# Substitutions in a nanobody against a bacterial DUF433 domain-containing protein

The nanobody covered a patch of helices and loops on its target, a bacterial DUF433 domain-containing protein. Aromatic and aliphatic side chains there lay alongside arginines and acidic residues.

Target sequence: MDYRGIITLEPGKRGGRPCIRHMRIAVADVLGWLAAGQTPQQILADFPELTEDDIRASLAYAADRERRLNH

Starting nanobody: EVQLVESGGGLVQPGGSLRLSCAASGFTFSSYTFGWFRQAPGQEREFVAAIAARLSYIDYSDSAEGRFTISRDNAKNTVYLQMNSLKPEDTGVYFCARANSATSPGRADVWGQGTQVTVSS

Structure prediction before any mutation:
Amino acid sequence: MDYRGIITLEPGKRGGRPCIRHMRIAVADVLGWLAAGQTPQQILADFPELTEDDIRASLAYAADRERRLNH
Amino acid sequence: EVQLVESGGGLVQPGGSLRLSCAASGFTFSSYTFGWFRQAPGQEREFVAAIAARLSYIDYSDSAEGRFTISRDNAKNTVYLQMNSLKPEDTGVYFCARANSATSPGRADVWGQGTQVTVSS
């Protein structure tokens, strides 16, 4: 999945962490919620502006970053 | 029917503290994410803090981080903002918002009327 249209980096927002679109929800927040056992439906219930593509983009960003660290 | 009412604002000296409250009515409080925003004269509303309904999520603007604490009490249908170490630049009207997006002022669907905070010698 090409996350570049969804995941943004803005200096000063969330300490410069990658976030979803114009929002202040970081990739790390989404990963933490999923790791704690929250479902996509539970995440979307708290943040209705989010979409399933936003969650997949967060995972894609994290997978890409993990792959780069092995080089 | 759906209402947010802020209270707790006032005049305080620099370095002082205030606790803002946002009382909610007319909807299921525990199902919603809330944010605090503020507006100084001649400025746009700016994000201060947000707290999710059920997820582990609390976020602060850079200016609020370390000084302000957002919290909620589902039993009292109330959101709080504890403001410590207040500075003159914190002066403004503070608004509570129920959000389709708790972090974007253009996306909040319910706003309170605001409570004035003035930090001045």
């Amino acid at each position: 999945m090409d996350y570049r249209g969804i995941i943004t980096l803005e200096p000063g927002k969330r300490g410069g962490r990658p976030c979803i679109r114009h929002m202040r929800i970081a990739v790390a927040d989404v990963l933490g919620w999923l790791a704690a056992g929250q479902t996509p439906q539970q995440i979307l219930a708290d943040f209705p502006e989010l979409t399933e593509d936003d969650i997949r983009a967060s995972l894609a960003y994290a997978a890409d970053r993990e792959r780069r660290l092995n080089h | 029917e759906v209402q947010l009412v802020e209270s707790g604002g006032g005049l305080v000296q620099p370095g002082g503290s205030l606790r803002l409250s946002c009382a909610a009515s007319g909807f299921t409080f525990s199902s919603y994410t809330f944010g605090w925003f503020r507006q100084a004269p001649g400025q746009e509303r700016e994000f201060v803090a947000a707290i999710a309904a059920r997820l582990s999520y609390i976020d602060y603007s850079d200016s609020a981080e370390g000084r302000f604490t957002i919290s909620r009490d589902n039993a009292k249908n109330t959101v709080y903002l504890q403001m410590n170490s207040l500075k003159p630049e914190d002066t403004g009207v503070y608004f509570c918002a129920r959000a389709n997006s708790a972090t974007s002022p253009g996306r909040a669907d319910v706003w309170g009327q605001g409570t004035q905070v003035t930090v001045s010698s």

Residues are numbered sequentially along each chain, without an antibody numbering scheme. All structures and binding outcomes were predicted by computer, and none was measured.

At the start, the binder's CDR2 loop lay across target Ile25, Trp33, Ile43 and Phe47 and also reached Arg14, Arg24 and Asp46. CDR3 met target Arg24 and Glu49, while CDR1 and the framework added further contacts. Each design made one substitution in the template, the best sequence up to that point, and was compared with it.

## Aspartate 59 to lysine

Changing aspartate 59 to lysine in CDR2 was predicted to be severely damaging. Asp59 had formed salt bridges with target Arg14 and Arg24, and the variant could not be placed reliably on the target. Reversing the charge probably turned attraction into repulsion.

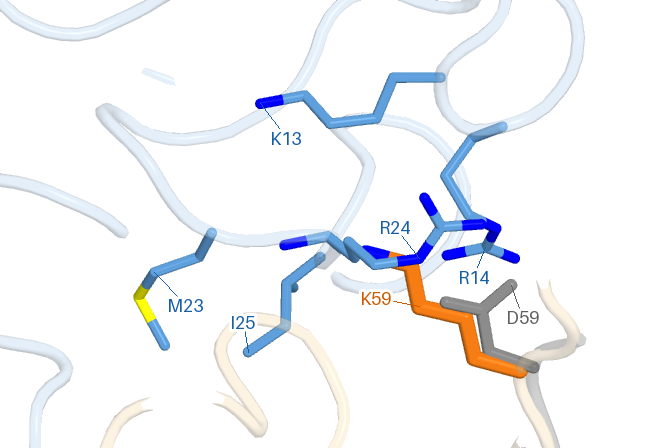
Aspartate 59 (gray) to lysine (orange), overlaid on the template's pose, with target residues including Arg14 and Arg24 in blue. The close-ups each come from a single predicted structure, whose polar contacts are dashed; the text follows the consensus of the predictions, so the two can differ.

## Aspartate 59 to glutamate

The substitution of aspartate 59 to glutamate made the modelled interaction much weaker. No dependable pose emerged, although the negative charge was preserved. Glutamate is longer by one methylene group, which suggests that pairing with the two target arginines depended on reach as well as charge.

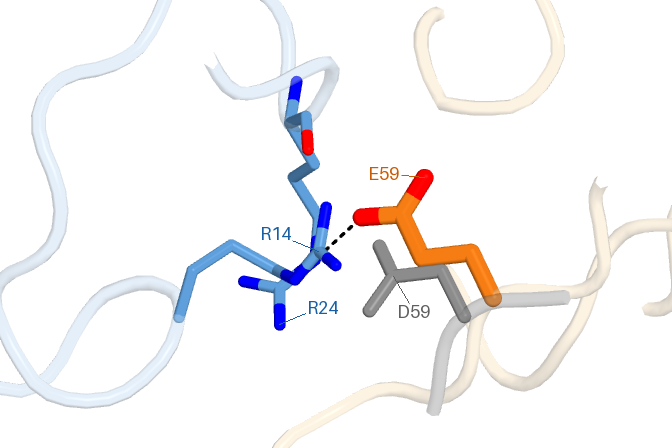
Aspartate 59 to glutamate, with target Arg14 and Arg24.

## Threonine 33 to alanine

In CDR1, threonine 33 to alanine was predicted to be advantageous and entered the template. Thr33 had hydrogen-bonded to the backbone of target Asp46 and rested against target Phe47, whereas Ala33 made no lasting contact.

Elsewhere, binder Ala102 gained contact with target Phe47, and binder Thr103 with target Ile25 and Phe47. Binder Ala53 lost its backbone hydrogen bond to target Asp46, and packing was lost between the binder's own Phe47 and target Arg24, and between binder Asp59 and target Arg14. The smaller side chain may have let CDR3 settle onto the hydrophobic surface, outweighing these losses.

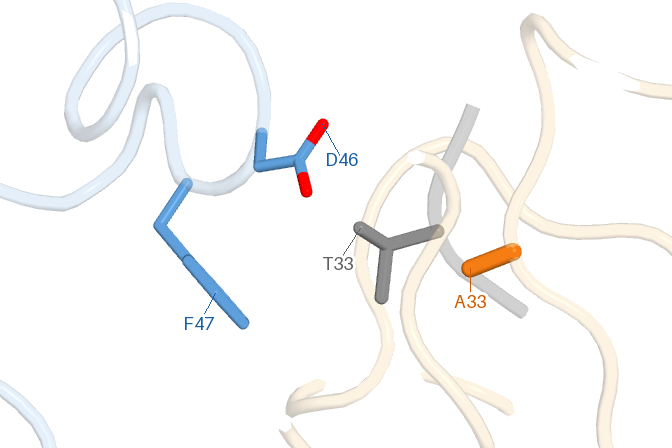
Threonine 33 to alanine, with target Asp46 and Phe47.

## Threonine 103 to leucine

The design carrying threonine 103 to leucine in CDR3 was predicted to bind worse. Thr103 had lain against target Ile25 and Phe47 and hydrogen-bonded to Glu49, but leucine held no persistent contact. Binder Arg54 also lost its backbone bond to target Asp46, while binder Asp59, Tyr60 and Asp62 gained contacts with target Arg14, Arg24 and Gly12, respectively. In this template, the larger side chain apparently shifted the binder instead of settling in.

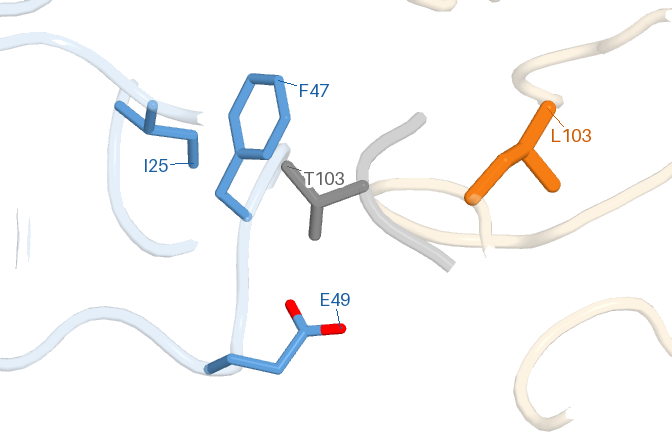
Threonine 103 to leucine, with target Ile25, Phe47 and Glu49.

## Alanine 53 to asparagine

Alanine 53 to asparagine, in CDR2, was inferior by the score. Ala53 had only grazed target Asp46, and asparagine found no stable partner. Binder Ala52 lost contact with target Phe47, and binder Arg54 and Leu55 lost their backbone bonds to target Asp46. The added bulk may have displaced this stretch of the loop, a cost that new contacts from binder Asp59, Tyr60 and Asp62 did not offset.

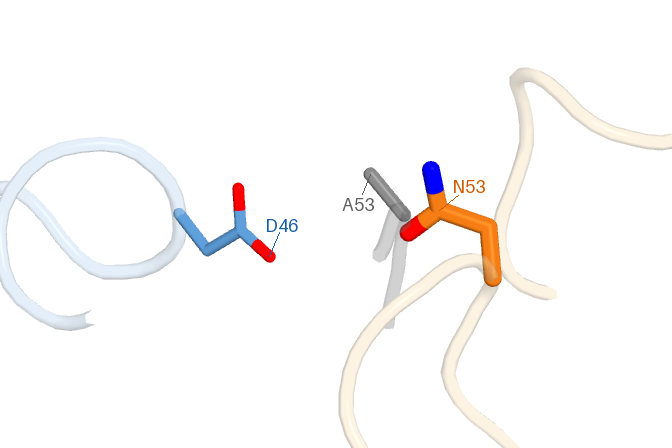
Alanine 53 to asparagine, with target Asp46.

## Leucine 55 to arginine

Changing leucine 55 to arginine in CDR2 was expected to hurt binding greatly. Leu55 had nestled among target Trp33, Gln38, Ile43, Asp46 and Phe47, with its backbone bonded to Asp46. The variant had no reliable pose, plausibly because a long, charged side chain is costly to bury in a largely hydrophobic site.

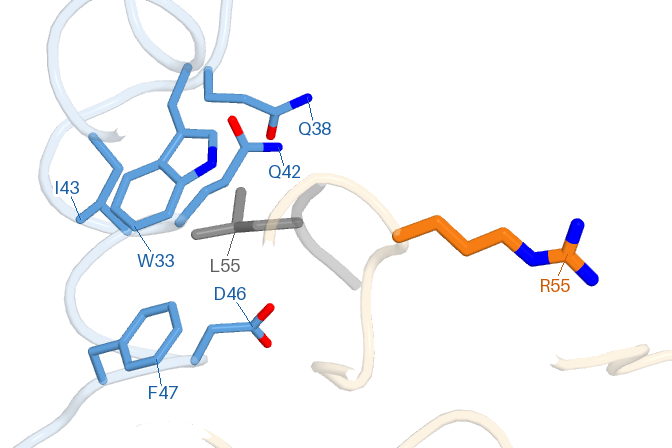
Leucine 55 to arginine, overlaid on the template's pose, with target residues including Trp33, Ile43 and Phe47.

## Leucine 55 to lysine

With leucine 55 to lysine, the nanobody was predicted to bind far worse. No convincing arrangement of the complex was found. Lysine is slimmer than arginine but also charged, so both results suggest that nearby target Asp46 could not compensate for losing leucine's nonpolar fit.

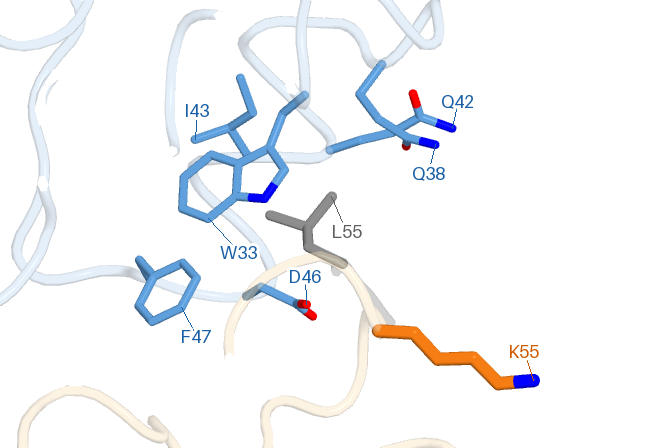
Leucine 55 to lysine, overlaid on the template's pose, with target residues including Trp33, Asp46 and Phe47.

## Proline 105 to leucine

Proline 105 to leucine, in CDR3, was superior by the score and was carried forward with Ala33. Neither residue touched the target consistently, so the contacts did not explain the gain. Proline restricts the backbone, and its removal may have changed the shapes available to the loop.

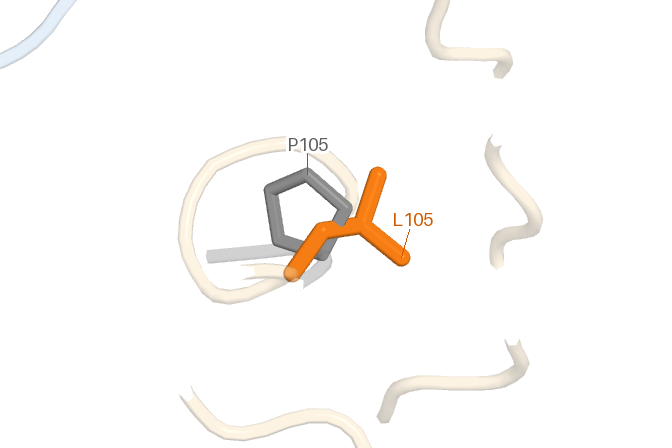
Proline 105 to leucine, with no target residue near enough to be drawn.

## Tyrosine 57 to alanine

The modelled interaction weakened sharply on changing tyrosine 57 to alanine in CDR2. Tyr57 had contacted target Ile25, Asp29, Trp33 and Phe47 while hydrogen-bonding to Arg14 and the backbone of Arg24. A methyl group can supply neither the ring's broad surface nor its hydroxyl, which probably explains why the variant lacked a trustworthy pose.

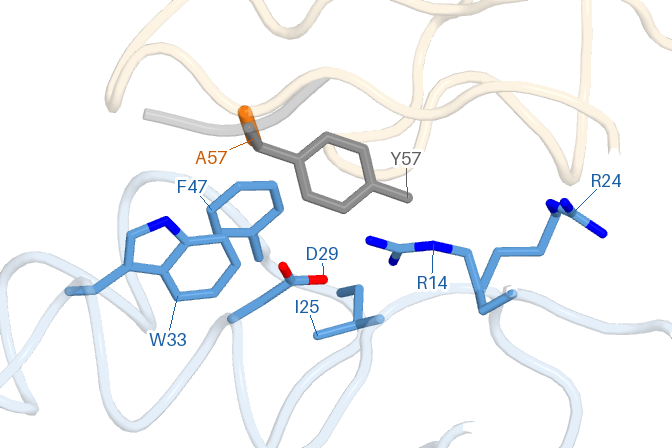
Tyrosine 57 to alanine, with target Arg14, Arg24, Ile25, Asp29, Trp33 and Phe47.

## Serine 101 to glycine

In CDR3, serine 101 to glycine was predicted to be highly damaging. Ser101 had hydrogen-bonded to target Glu49, whereas glycine merely brushed target Asp46. Loss of that bond, perhaps compounded by a more flexible loop, could account for the large effect.

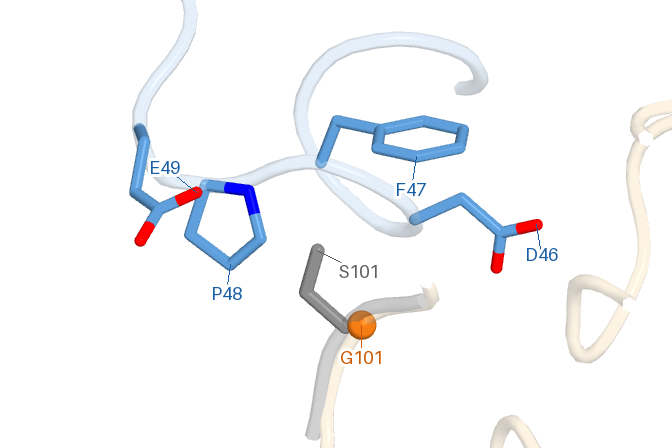
Serine 101 to glycine, with target Asp46, Phe47, Pro48 and Glu49.

## Tyrosine 57 to arginine

Tyrosine 57 to arginine gave a design far inferior by the score. It could not be positioned with confidence. Arginine is large, but it would bring positive charge near target Arg14 and Arg24. Together with the alanine result, this pointed to a need for tyrosine's aromatic packing and hydrogen bonding, beyond size alone.

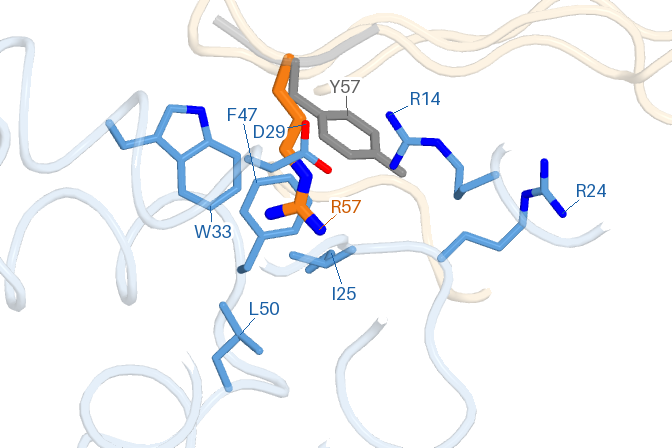
Tyrosine 57 to arginine, overlaid on the template's pose, with target residues including Arg14, Arg24, Trp33 and Phe47.

## Arginine 54 to tryptophan

The CDR2 substitution arginine 54 to tryptophan was expected to hurt. Arg54 had formed a salt bridge with target Asp46 and a hydrogen bond to the backbone of target Ala45. Tryptophan leaned on both residues and kept the main-chain bond to Asp46, and binder Ala53 regained its own. These contacts seemingly did not replace the charge pairing.

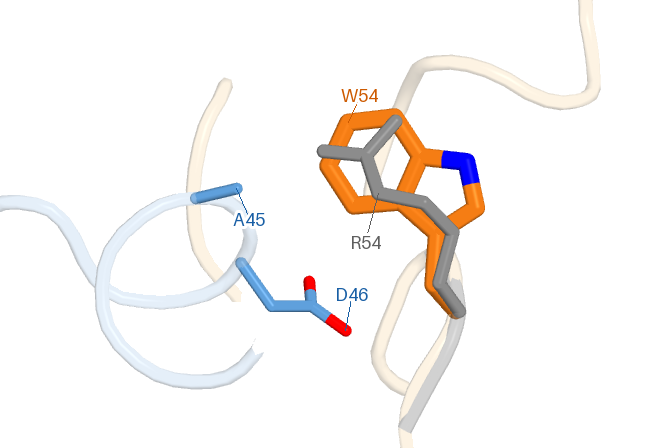
Arginine 54 to tryptophan, with target Ala45 and Asp46.

## Serine 56 to glycine

Changing serine 56 to glycine in CDR2 weakened the modelled interaction. Both residues hydrogen-bonded to target Trp33 through their backbone, so the contacts offered no explanation. Glycine may have made the loop between binder Leu55 and Tyr57 too mobile.

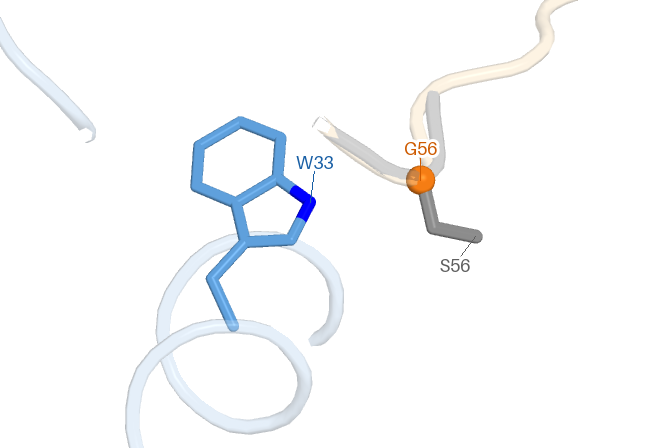
Serine 56 to glycine, with target Trp33.

## Serine 104 to isoleucine

Serine 104 to isoleucine, in CDR3, was predicted to be tolerated, with no clear gain, and was not retained. Either side chain only skimmed target Glu49. New packing of binder Asp59 against target Arg24, and of binder Ser101 against target Phe47, brought no evident benefit.

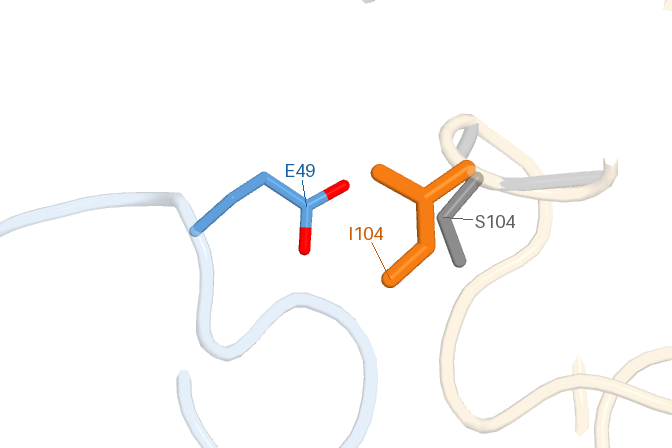
Serine 104 to isoleucine, with target Glu49.

## Alanine 99 to glycine

With alanine 99 to glycine in CDR3, the design was predicted to bind about as well as the template, which stayed unchanged. Neither residue made sustained contact with the target, consistent with a methyl group that contributed little.

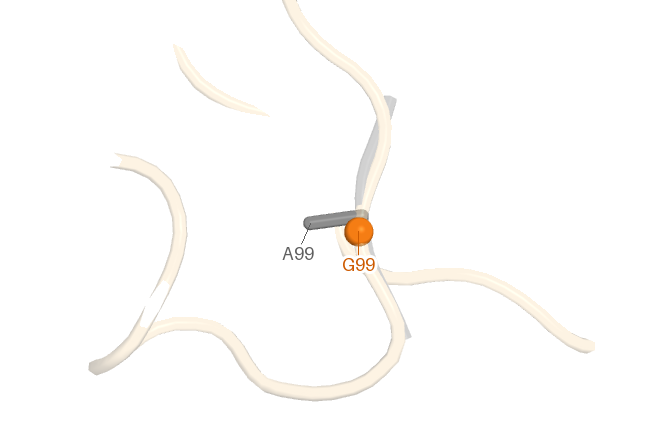
Alanine 99 to glycine, with no target residue close enough to show.

## Threonine 103 to leucine alongside Leu105

Threonine 103 to leucine, now made in the template containing Leu105, was expected to help and was adopted. Leucine gave up threonine's hydrogen bond to target Glu49 but fitted against target Met23, Ile25, Phe47 and Glu49, extending the hydrophobic contact.

The same substitution had been predicted to be damaging in a template that differed only by having Pro105. Replacing that proline may have allowed CDR3 to seat the larger side chain, so that the value of one substitution depended on a neighbour with no lasting target contact.

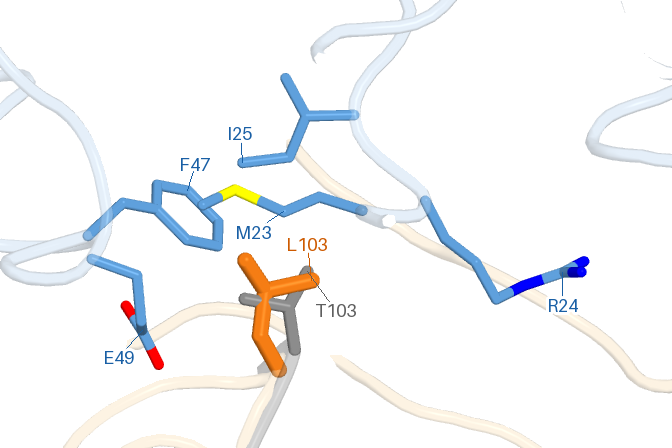
Threonine 103 to leucine, with target Met23, Arg24, Ile25, Phe47 and Glu49.

## Isoleucine 58 to threonine

On changing isoleucine 58 to threonine in CDR2, the modelled interaction grew stronger, and the substitution was kept. Ile58 had scarcely reached target Arg14, whereas Thr58 formed a backbone hydrogen bond to it. Binder Tyr57 also gained packing against target Arg14, and binder Asp59 against target Arg24. Because the new bond came from the backbone, threonine probably acted by adjusting the local conformation.

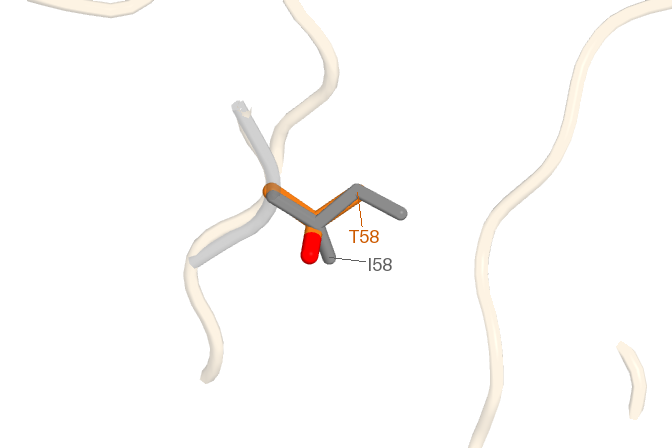
Isoleucine 58 to threonine, with no target residue within drawing range.

## The combination of Ala33, Thr58, Leu103 and Leu105

The best design combined threonine 33 to alanine, isoleucine 58 to threonine, threonine 103 to leucine and proline 105 to leucine. It was predicted to bind far better than the starting nanobody, and its interface was modelled with confidence.

Final nanobody: EVQLVESGGGLVQPGGSLRLSCAASGFTFSSYAFGWFRQAPGQEREFVAAIAARLSYTDYSDSAEGRFTISRDNAKNTVYLQMNSLKPEDTGVYFCARANSALSLGRADVWGQGTQVTVSS

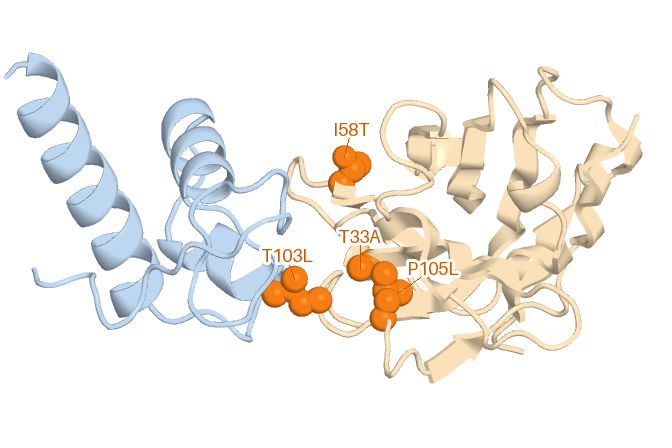
The final complex, with the target pale blue, the binder pale orange and the substituted side chains as orange spheres.

The predictions favored an interface carried mainly by CDR2, with nonpolar Leu55 and aromatic Tyr57 covering the surface around target Trp33 and Phe47. Complementary charges flanked them: binder Arg54 paired with target Asp46, and the short acidic Asp59 with target Arg14 and Arg24. Binder Thr58 added a backbone bond to target Arg14.

In CDR3, the predictions favored Ser101 as a hydrogen-bond partner for target Glu49, and Leu103 against target Met23, Ile25 and Phe47, provided leucine had replaced Pro105. Small side chains were preferred at binder positions 33 and 53, while positions 99 and 104 tolerated the substitutions tried. The changes predicted to be worth avoiding were positive charge at 55, 57 or 59, a longer acid at 59, loss of the ring at 57 or the charge at 54, and glycine at 56 or 101.